The target is a peptidase inhibitor of family I36 from Rathayibacter sp. PhB127.

Target sequence: MKKQSLTKAMAAVGIGAALAITASVPAHAITRPDCGTRTDFLKFHTGNHCYANSGTAADRLTSQQTVGAGHNAGFFTTDAYGDVPFTRDWGFSYARQLTVSVEHIR

Starting minibinder: SEREFRRFYRELDRDEEPSFRSPEAERRWYRVARRAFEAVVRYERRLGRPLSRRERIKKVYALMAHVVISGSDDVDLDAVLD

A model of the two together, with the target as the first chain:
């Protein structure tokens, strides 16, 4: 436990340094911040998944019905409706549950 | 085409309810949605057949995505469909 955990936790030190370097270098990197009380993120309400900054994320968000654009523009890709557009201050409530596979912020 | 757009909106509303944090956001949505819908209607006329409800929604959404991503009112939506 300790050796493997320390090796993997490891990169926690590297993560700290990488965060400092990353904060000064990438201009277009979508991130997945904690939603907190902020309302300016792209937010998928089931499971509180939030996205910020321009870029594209590929994942799998199941059981989604309520989405808010926050202050962002782009699209998210669904199983039922394909690419769903959004821009600043738009929101959506769906009668059915959707699976979201891509999130793109301009 | 106002009557056709309002029918499309009612059909969309059965599956999805858009919401807006400001009247400006709502006006922007309607403008973009109406423009995309009208392009899809022109496309259906060129095809000589109507698209299914689900196909139409997907096409309208895809065109709206092109508009919001470009950030410009100058996108040629007919060209996107062709």
């Amino acid at each position: 436990m300790k050796k493997q955990s320390l090796t993997k936790a490891m990169a926690a030190v590297g993560i700290g340094a990488a965060l400092a370097i990353t904060a000064s270098v990438p201009a277009h990197a979508i991130t997945r911040p904690d939603c907190g009380t902020r309302t300016d993120f792209l937010k998928f309400h089931t499971g509180n998944h939030c996205y910020a900054n321009s870029g594209t994320a590929a994942d799998r968000l199941t059981s989604q019905q309520t989405v808010g654009a926050g202050h962002n523009a782009g699209f998210f890709t669904t199983d039922a409706y394909g690419d769903v557009p959004f821009t600043r201050d738009w929101g959506f409530s769906y009668a059915r549950q959707l699976t979201v596979s891509v999130e793109h912020i301009r | 085409s106002e009557r056709e757009f309002r029918r499309f909106y009612r059909e969309l509303d059965r599956d999805e309810e858009p919401s807006f944090r400001s009247p400006e956001a709502e006006r922007r949505w309607y403008r973009v949605a109406r423009r995309a819908f009208e392009a899809v209607v022109r496309y259906e006329r060129r095809l000589g057949r109507p698209l299914s409800r689900r196909e139409r929604i997907k096409k309208v959404y895809a065109l709206m995505a092109h508009v919001v991503i470009s950030g410009s009112d100058d996108v040629d939506l007919d060209a996107v469909l062709d």

Every structure and binding effect we discuss is computed, and none has been measured.

We begin with L63A, in the binder's third helix, where Leu63 has no steady contact with the target. The modelled interaction gets stronger, and this mutant becomes the running best. Ala63 makes no steady contact either, but the binder's Tyr61 gains a hydrogen bond to the target's Tyr94. The effect is presumably indirect, perhaps through how the helix settles.

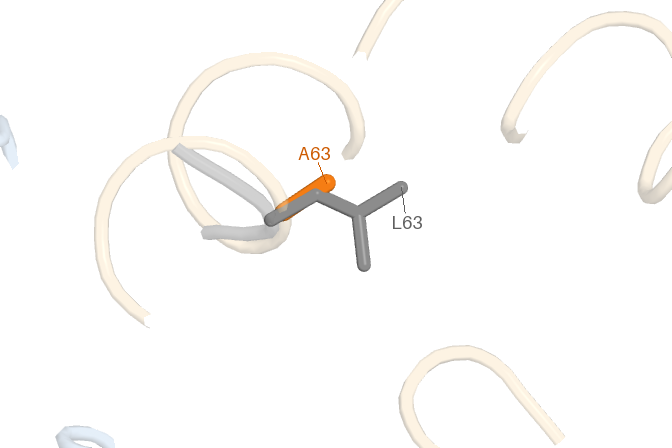
L63A, with no target residue near enough to draw; in the close-ups, old side chains are gray, new ones orange and target residues blue. Here and below, any dashes link polar atoms that lie close in one sampled model; the discussion ignores those that don't recur across predictions.

Now take L12V with W29Q. Leu12, in the first helix, has no lasting target contact, while Trp29, in the second, rests against the target's Trp90. This is a far poorer predicted binder. Val12 reaches the target's Tyr94, and Gln29 keeps touching Trp90 while hydrogen-bonding to the backbone of neighbouring Gly91. But the pose shifts, and the binder's Asp15 loses the target's Tyr81 and Ala95. Both changes remove hydrophobic bulk, which may have held the binder in position.

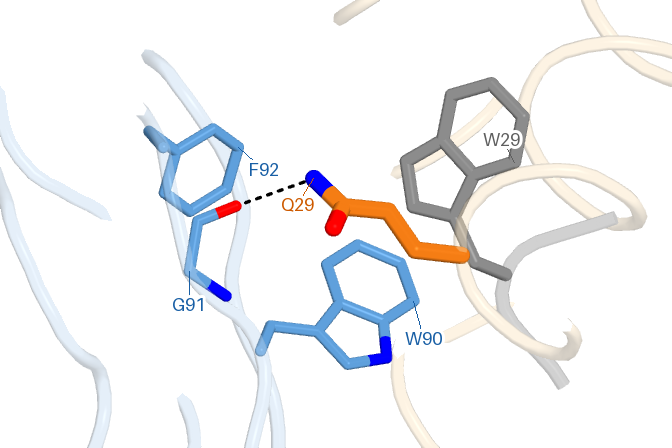
W29Q beside the target's Trp90, Gly91 and Phe92.

The next mutant combines P18S and K58R. Pro18, in the binder's strand, only grazes the target's Gly91, and Lys58, in the third helix, lies against the target's Tyr81. The modelled interface improves, so we carry both changes forward in the running best. Arg58 stays on Tyr81 and adds hydrogen bonds to the target's backbone at Asp79 and Ala80, while Ser18 brushes Gly91 and Phe92. Serine restores the backbone NH that proline lacks and may suit a strand better, but this mutant cannot separate the two contributions.

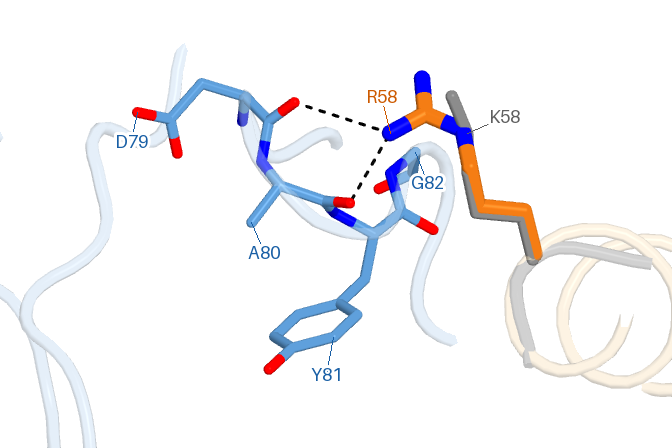
K58R with the target's Asp79, Ala80, Tyr81 and Gly82.

Consider R21S with Y61N. Arg21, in the loop after the binder's strand, packs against the target's Thr39 and Asp89 and hydrogen-bonds to both backbones. Tyr61, in the third helix, covers the target's Tyr81, Val84 and Pro85 and bonds to Tyr94. The mutant is predicted to bind much more weakly. Ser21 holds Asp89 but loses Thr39. Asn61 keeps Val84 and Pro85 and bonds to the Tyr81 backbone, but loses Tyr94. Shorter reach at either position could be responsible.

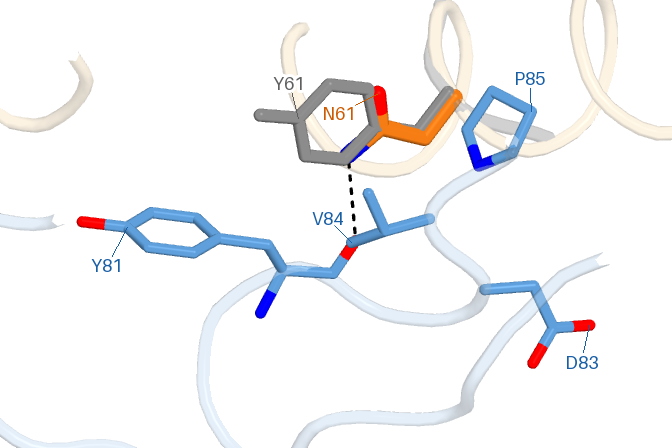
Y61N with the target's Tyr81, Asp83, Val84 and Pro85, the old binder laid onto the new pose.

Next come E17R and R21K. Glu17 pairs backbone to backbone with the target's Ser93, and Arg21 spans the target's Thr39 and Asp89. The modelled interaction gets weaker. Arg17 preserves the pairing, and Lys21 stays on Asp89, but Thr39 is lost, as is the bond from the binder's Tyr61 to the target's Tyr94. Positive charge alone may not replace arginine's broad hydrogen-bonding tip, though the charge reversal at 17 could also matter.

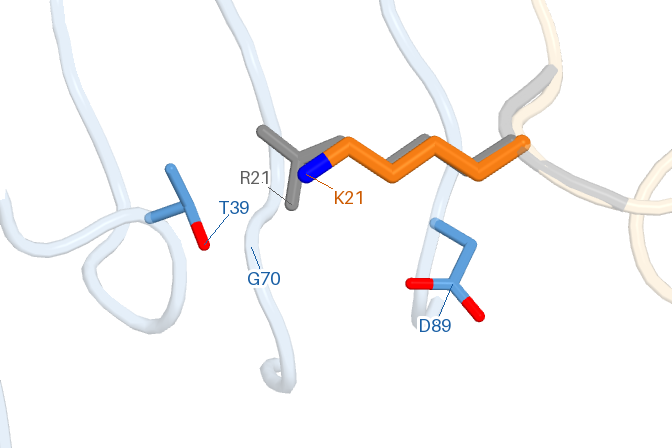
R21K near the target's Thr39, Gly70 and Asp89.

What about R58K alone? Arg58 lies on the target's Tyr81 and bonds to the backbone of Asp79 and Ala80. Predicted binding is about the same, and the running best keeps arginine. The pose shifts, and Lys58 retains only the Tyr81 packing. So those hydrogen bonds look dispensable, which hints that Ser18 mattered more in the earlier gain.

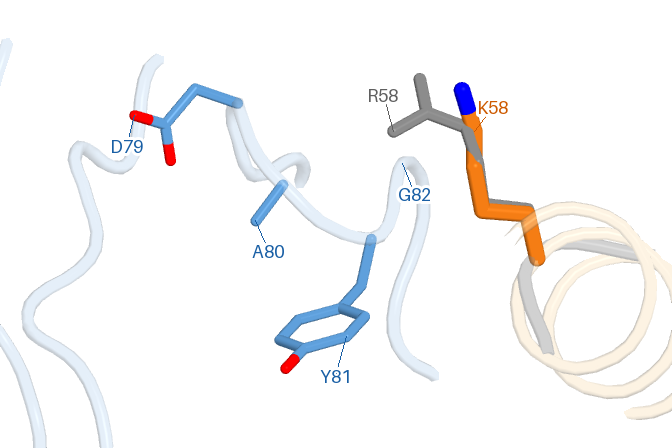
R58K with the target's Asp79, Ala80, Tyr81 and Gly82.

We turn to F20R with V32L. Phe20, in the strand, packs against the target's Trp90, which Val32, in the second helix, just brushes. The modelled interface deteriorates. Neither new residue has a steady target contact, the pose moves, and the binder's backbone bonds from residues 15, 17 and 19 to the target's Ala95, Ser93 and Gly91 disappear. Plausibly the phenyl ring helps hold the strand in register, although Leu32 may share the blame.

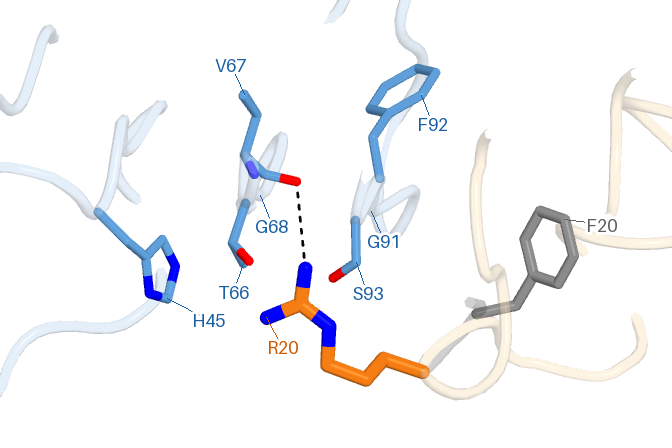
F20R with target residues including His45, Gly91, Phe92 and Ser93.

A25E and R28N both fall in the second helix. Ala25 sits against the target's Asp89, its backbone bonded to Trp90, while Arg28 lies on the target's Thr87 and bonds to the Arg88 backbone. Together they are predicted to be very harmful. Glu25 puts a negative charge beside Asp89, Asn28 hardly reaches Thr87 or Trp90, and the binder's Arg21 trades its backbone bond with Asp89 for a salt bridge. Repulsion, crowding and lost reach may all contribute.

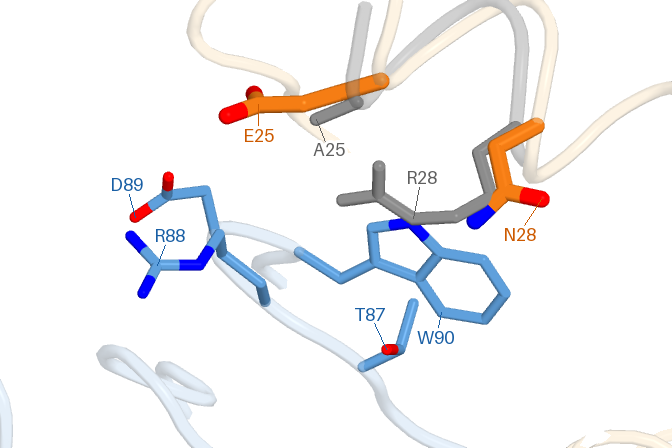
A25E and R28N with the target's Thr87, Arg88, Asp89 and Trp90.

Now pair A25V with I57H. Ala25 nestles by the target's Asp89 and Trp90, and Ile57, in the third helix, touches the target's Tyr81. The modelled interaction gets much weaker. His57 still meets Tyr81, but Val25 has no steady contact, and the binder's Asp15 lets go of the target's Tyr81 and Ala95. Position 25 may have room only for a small residue, though neither larger one was tried alone.

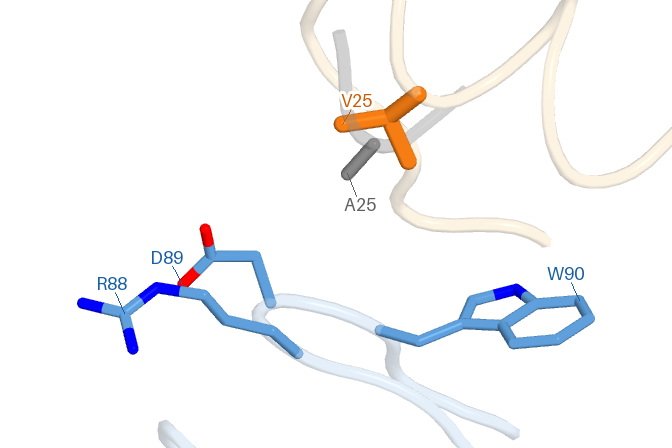
A25V near the target's Arg88, Asp89 and Trp90.

Here is R21Q with V32L, replacing the arginine that spans the target's Thr39 and Asp89 and the valine at the edge of its Trp90. The result is a poorer predicted binder. Gln21 keeps Asp89 without reaching Thr39, Leu32 only skims Trp90, and the binder's Arg28 comes off the target's Thr87. Losing Thr39 is a plausible cost, but Leu32 has also appeared in a weaker mutant before.

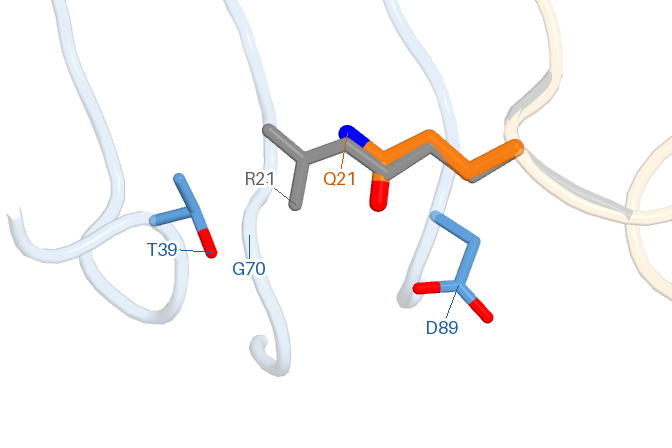
R21Q near the target's Thr39, Gly70 and Asp89.

With R28K we change only the arginine that lies on the target's Thr87 and bonds to its Arg88 backbone. This is predicted to be harmless, with no gain to carry forward. Lys28 keeps the packing and drops the hydrogen bond, suggesting that a long side chain over Thr87 is enough.

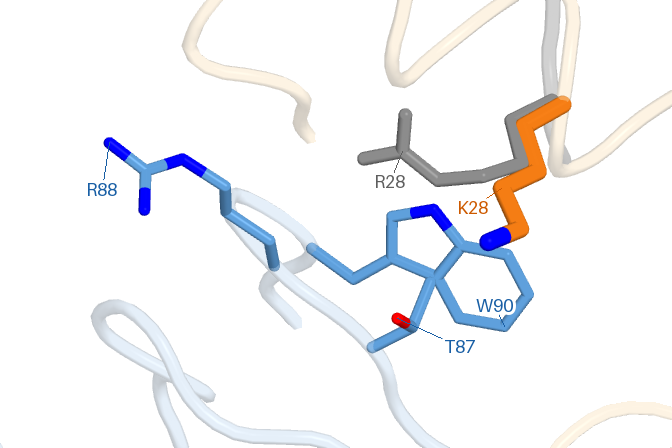
R28K with the target's Thr87, Arg88 and Trp90.

S22V alters a binder loop residue that only lightly touches the target's Asp89. The mutant is predicted to bind far more weakly. No reliable pose emerges, so contacts cannot tell us why. One guess is that a branched, nonpolar side chain disturbs the turn into the second helix.

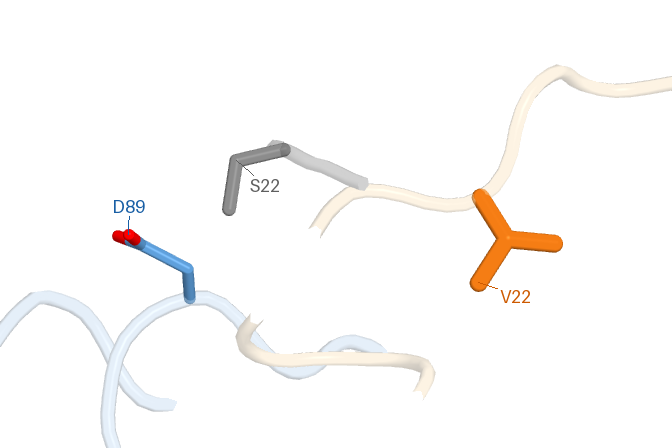
S22V near the target's Asp89, the mutant laid onto the earlier design's pose.

On to A65V, in the third helix, where alanine is just within reach of the target's Phe75 and Pro85. The modelled interaction is essentially unchanged, and the running best stands. Val65 packs against both, and against the target's Asp83. There is apparently room here, but little reward for filling it.

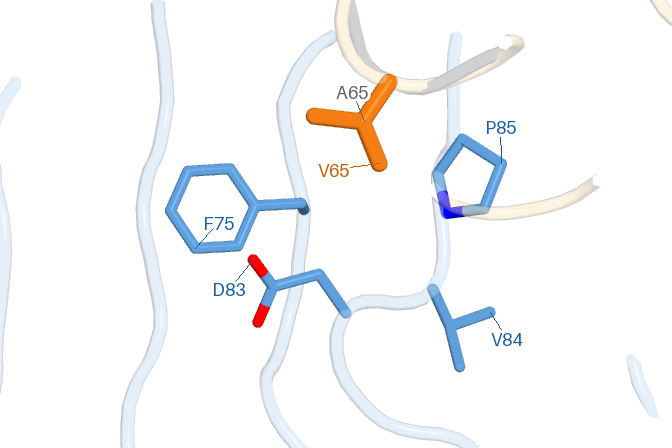
A65V with the target's Phe75, Asp83, Val84 and Pro85.

Further along that helix is V68I. Val68 touches the target's Ala73, and its backbone bonds to Arg106. The mutant is neither a better nor a poorer predicted binder, so valine stays. Ile68 keeps those contacts and adds the target's Pro85, Phe86, Thr87 and Trp90. Again, more contact need not mean tighter predicted binding.

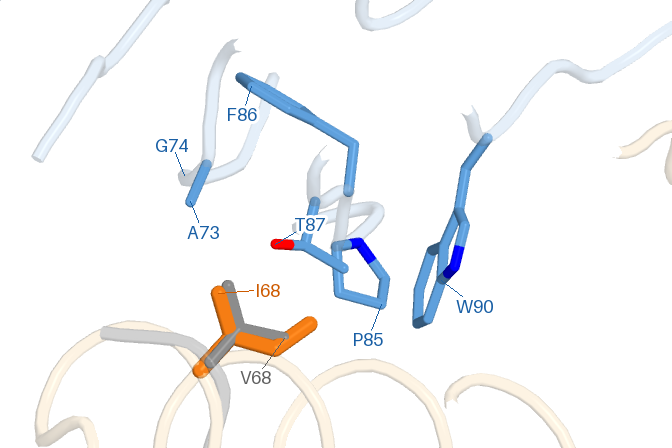
V68I with the target's Ala73, Gly74, Pro85, Phe86, Thr87 and Trp90.

E16D shortens a strand residue that rests on the target's Tyr94. The modelled interface deteriorates sharply. Asp16 stays on Tyr94 and gains hydrogen bonds to the target's Tyr81 and Ala95 backbone, but the binder's Asp15 loses Tyr81, and its Arg28 leaves the target's Thr87. The charge is the same, so the likely problem is geometry: the shorter acid seems to compete with its neighbour for Tyr81.

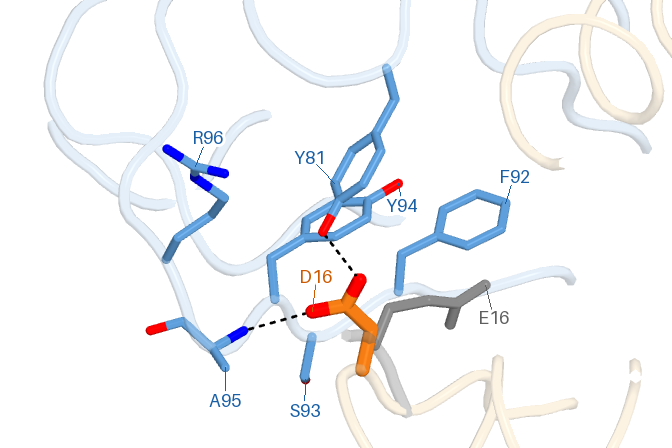
E16D with target residues including Tyr81, Tyr94 and Ala95.

Next, R21H joins Y61L. Arg21 bridges the target's Thr39 and Asp89, and Tyr61 contacts its Tyr81, Val84, Pro85 and Tyr94. This is a much poorer predicted binder. His21 retains only Asp89, Leu61 only Pro85, and the binder's Arg54 slips off Tyr81. Both sites lose contact, so we cannot assign the cost to either.

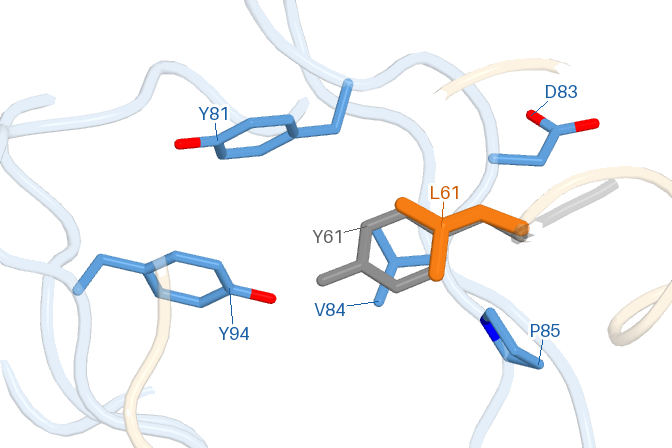
Y61L with the target's Tyr81, Asp83, Val84, Pro85 and Tyr94.

Now D15Q with Y61H. Asp15, ending the first helix, packs against and hydrogen-bonds to the target's Tyr81 and pairs with the Ala95 backbone. Tyr61 also touches Tyr81, along with the target's Val84, Pro85 and Tyr94. The modelled interaction gets far weaker. Gln15 loses the hydrogen bond to Tyr81, while His61 keeps Val84 and Pro85 and bonds to the Tyr81 backbone instead of Tyr94. A disturbed grip around Tyr81 is a reasonable explanation.

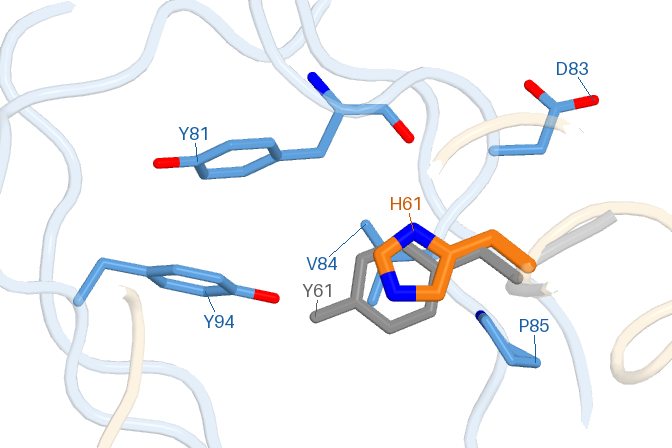
Y61H with the target's Tyr81, Asp83, Val84, Pro85 and Tyr94.

Take E16R with Y61P. Glu16 rests on the target's Tyr94, to which Tyr61 bonds while covering Tyr81, Val84 and Pro85. The pair is predicted to be harmless, and the running best is retained. Pro61 only grazes its patch, while Arg16 packs against the target's Phe92 and Tyr94. The binder's Arg21 gains a salt bridge to the target's Asp89, and its Asp15 keeps the hydrogen bond to Tyr81. These may compensate, but the contacts do not really explain why proline is tolerated in a helix. Tyr61 is evidently not indispensable.

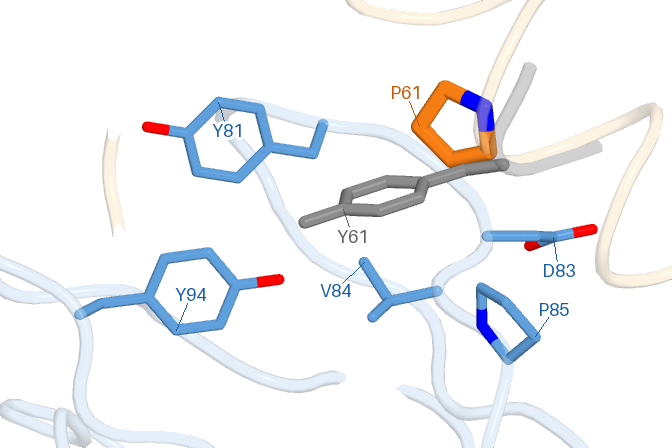
Y61P with the target's Tyr81, Asp83, Val84, Pro85 and Tyr94.

The best design overall therefore carries L63A, P18S and K58R. It is predicted to bind more tightly than the start, with a confidently modelled interface.

Final sequence: SEREFRRFYRELDRDEESSFRSPEAERRWYRVARRAFEAVVRYERRLGRPLSRRERIRKVYAAMAHVVISGSDDVDLDAVLD

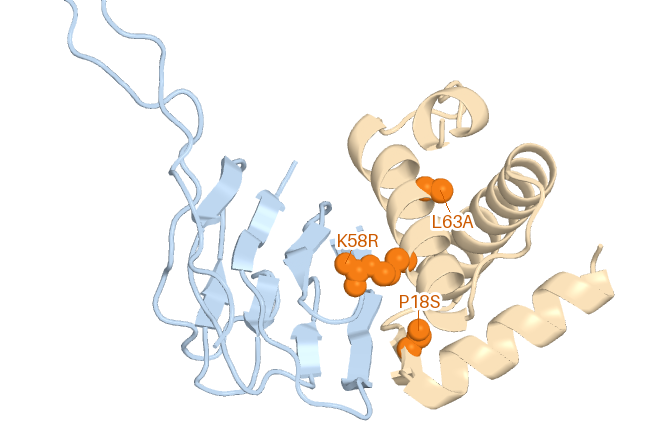
The final complex, with the target pale blue, the binder pale orange and the side chains that differ from the start as orange spheres.

So what does this target want? The predictions favor a binder whose backbone, at positions 15, 17 and 19, pairs with the target's Ala95, Ser93 and Gly91, with serine rather than proline probably helping at 18. Around the target's Trp90, they favor the binder's aromatic Phe20 and Trp29, alongside Met64. Around the target's Tyr81, they favor a hydrogen bond from the binder's Asp15 and packing from Ile57 and an arginine or lysine at 58. The binder's Tyr61 is a sound default there, though replaceable in one combination.

Elsewhere on the binder, the predictions favor a long side chain at 16, an arginine at 21 that reaches the target's Thr39, small residues at 22 and 25, arginine or lysine at 28, and alanine over leucine at 63. Extra bulk at 65 or 68 brings no predicted gain. The clearest things to avoid are aspartate at 16 and valine at 22, each very harmful alone in the models. Larger residues at 25, especially an acid facing the target's Asp89, and the loss of either aromatic beside its Trp90 also look unfavorable, though that evidence comes from paired changes.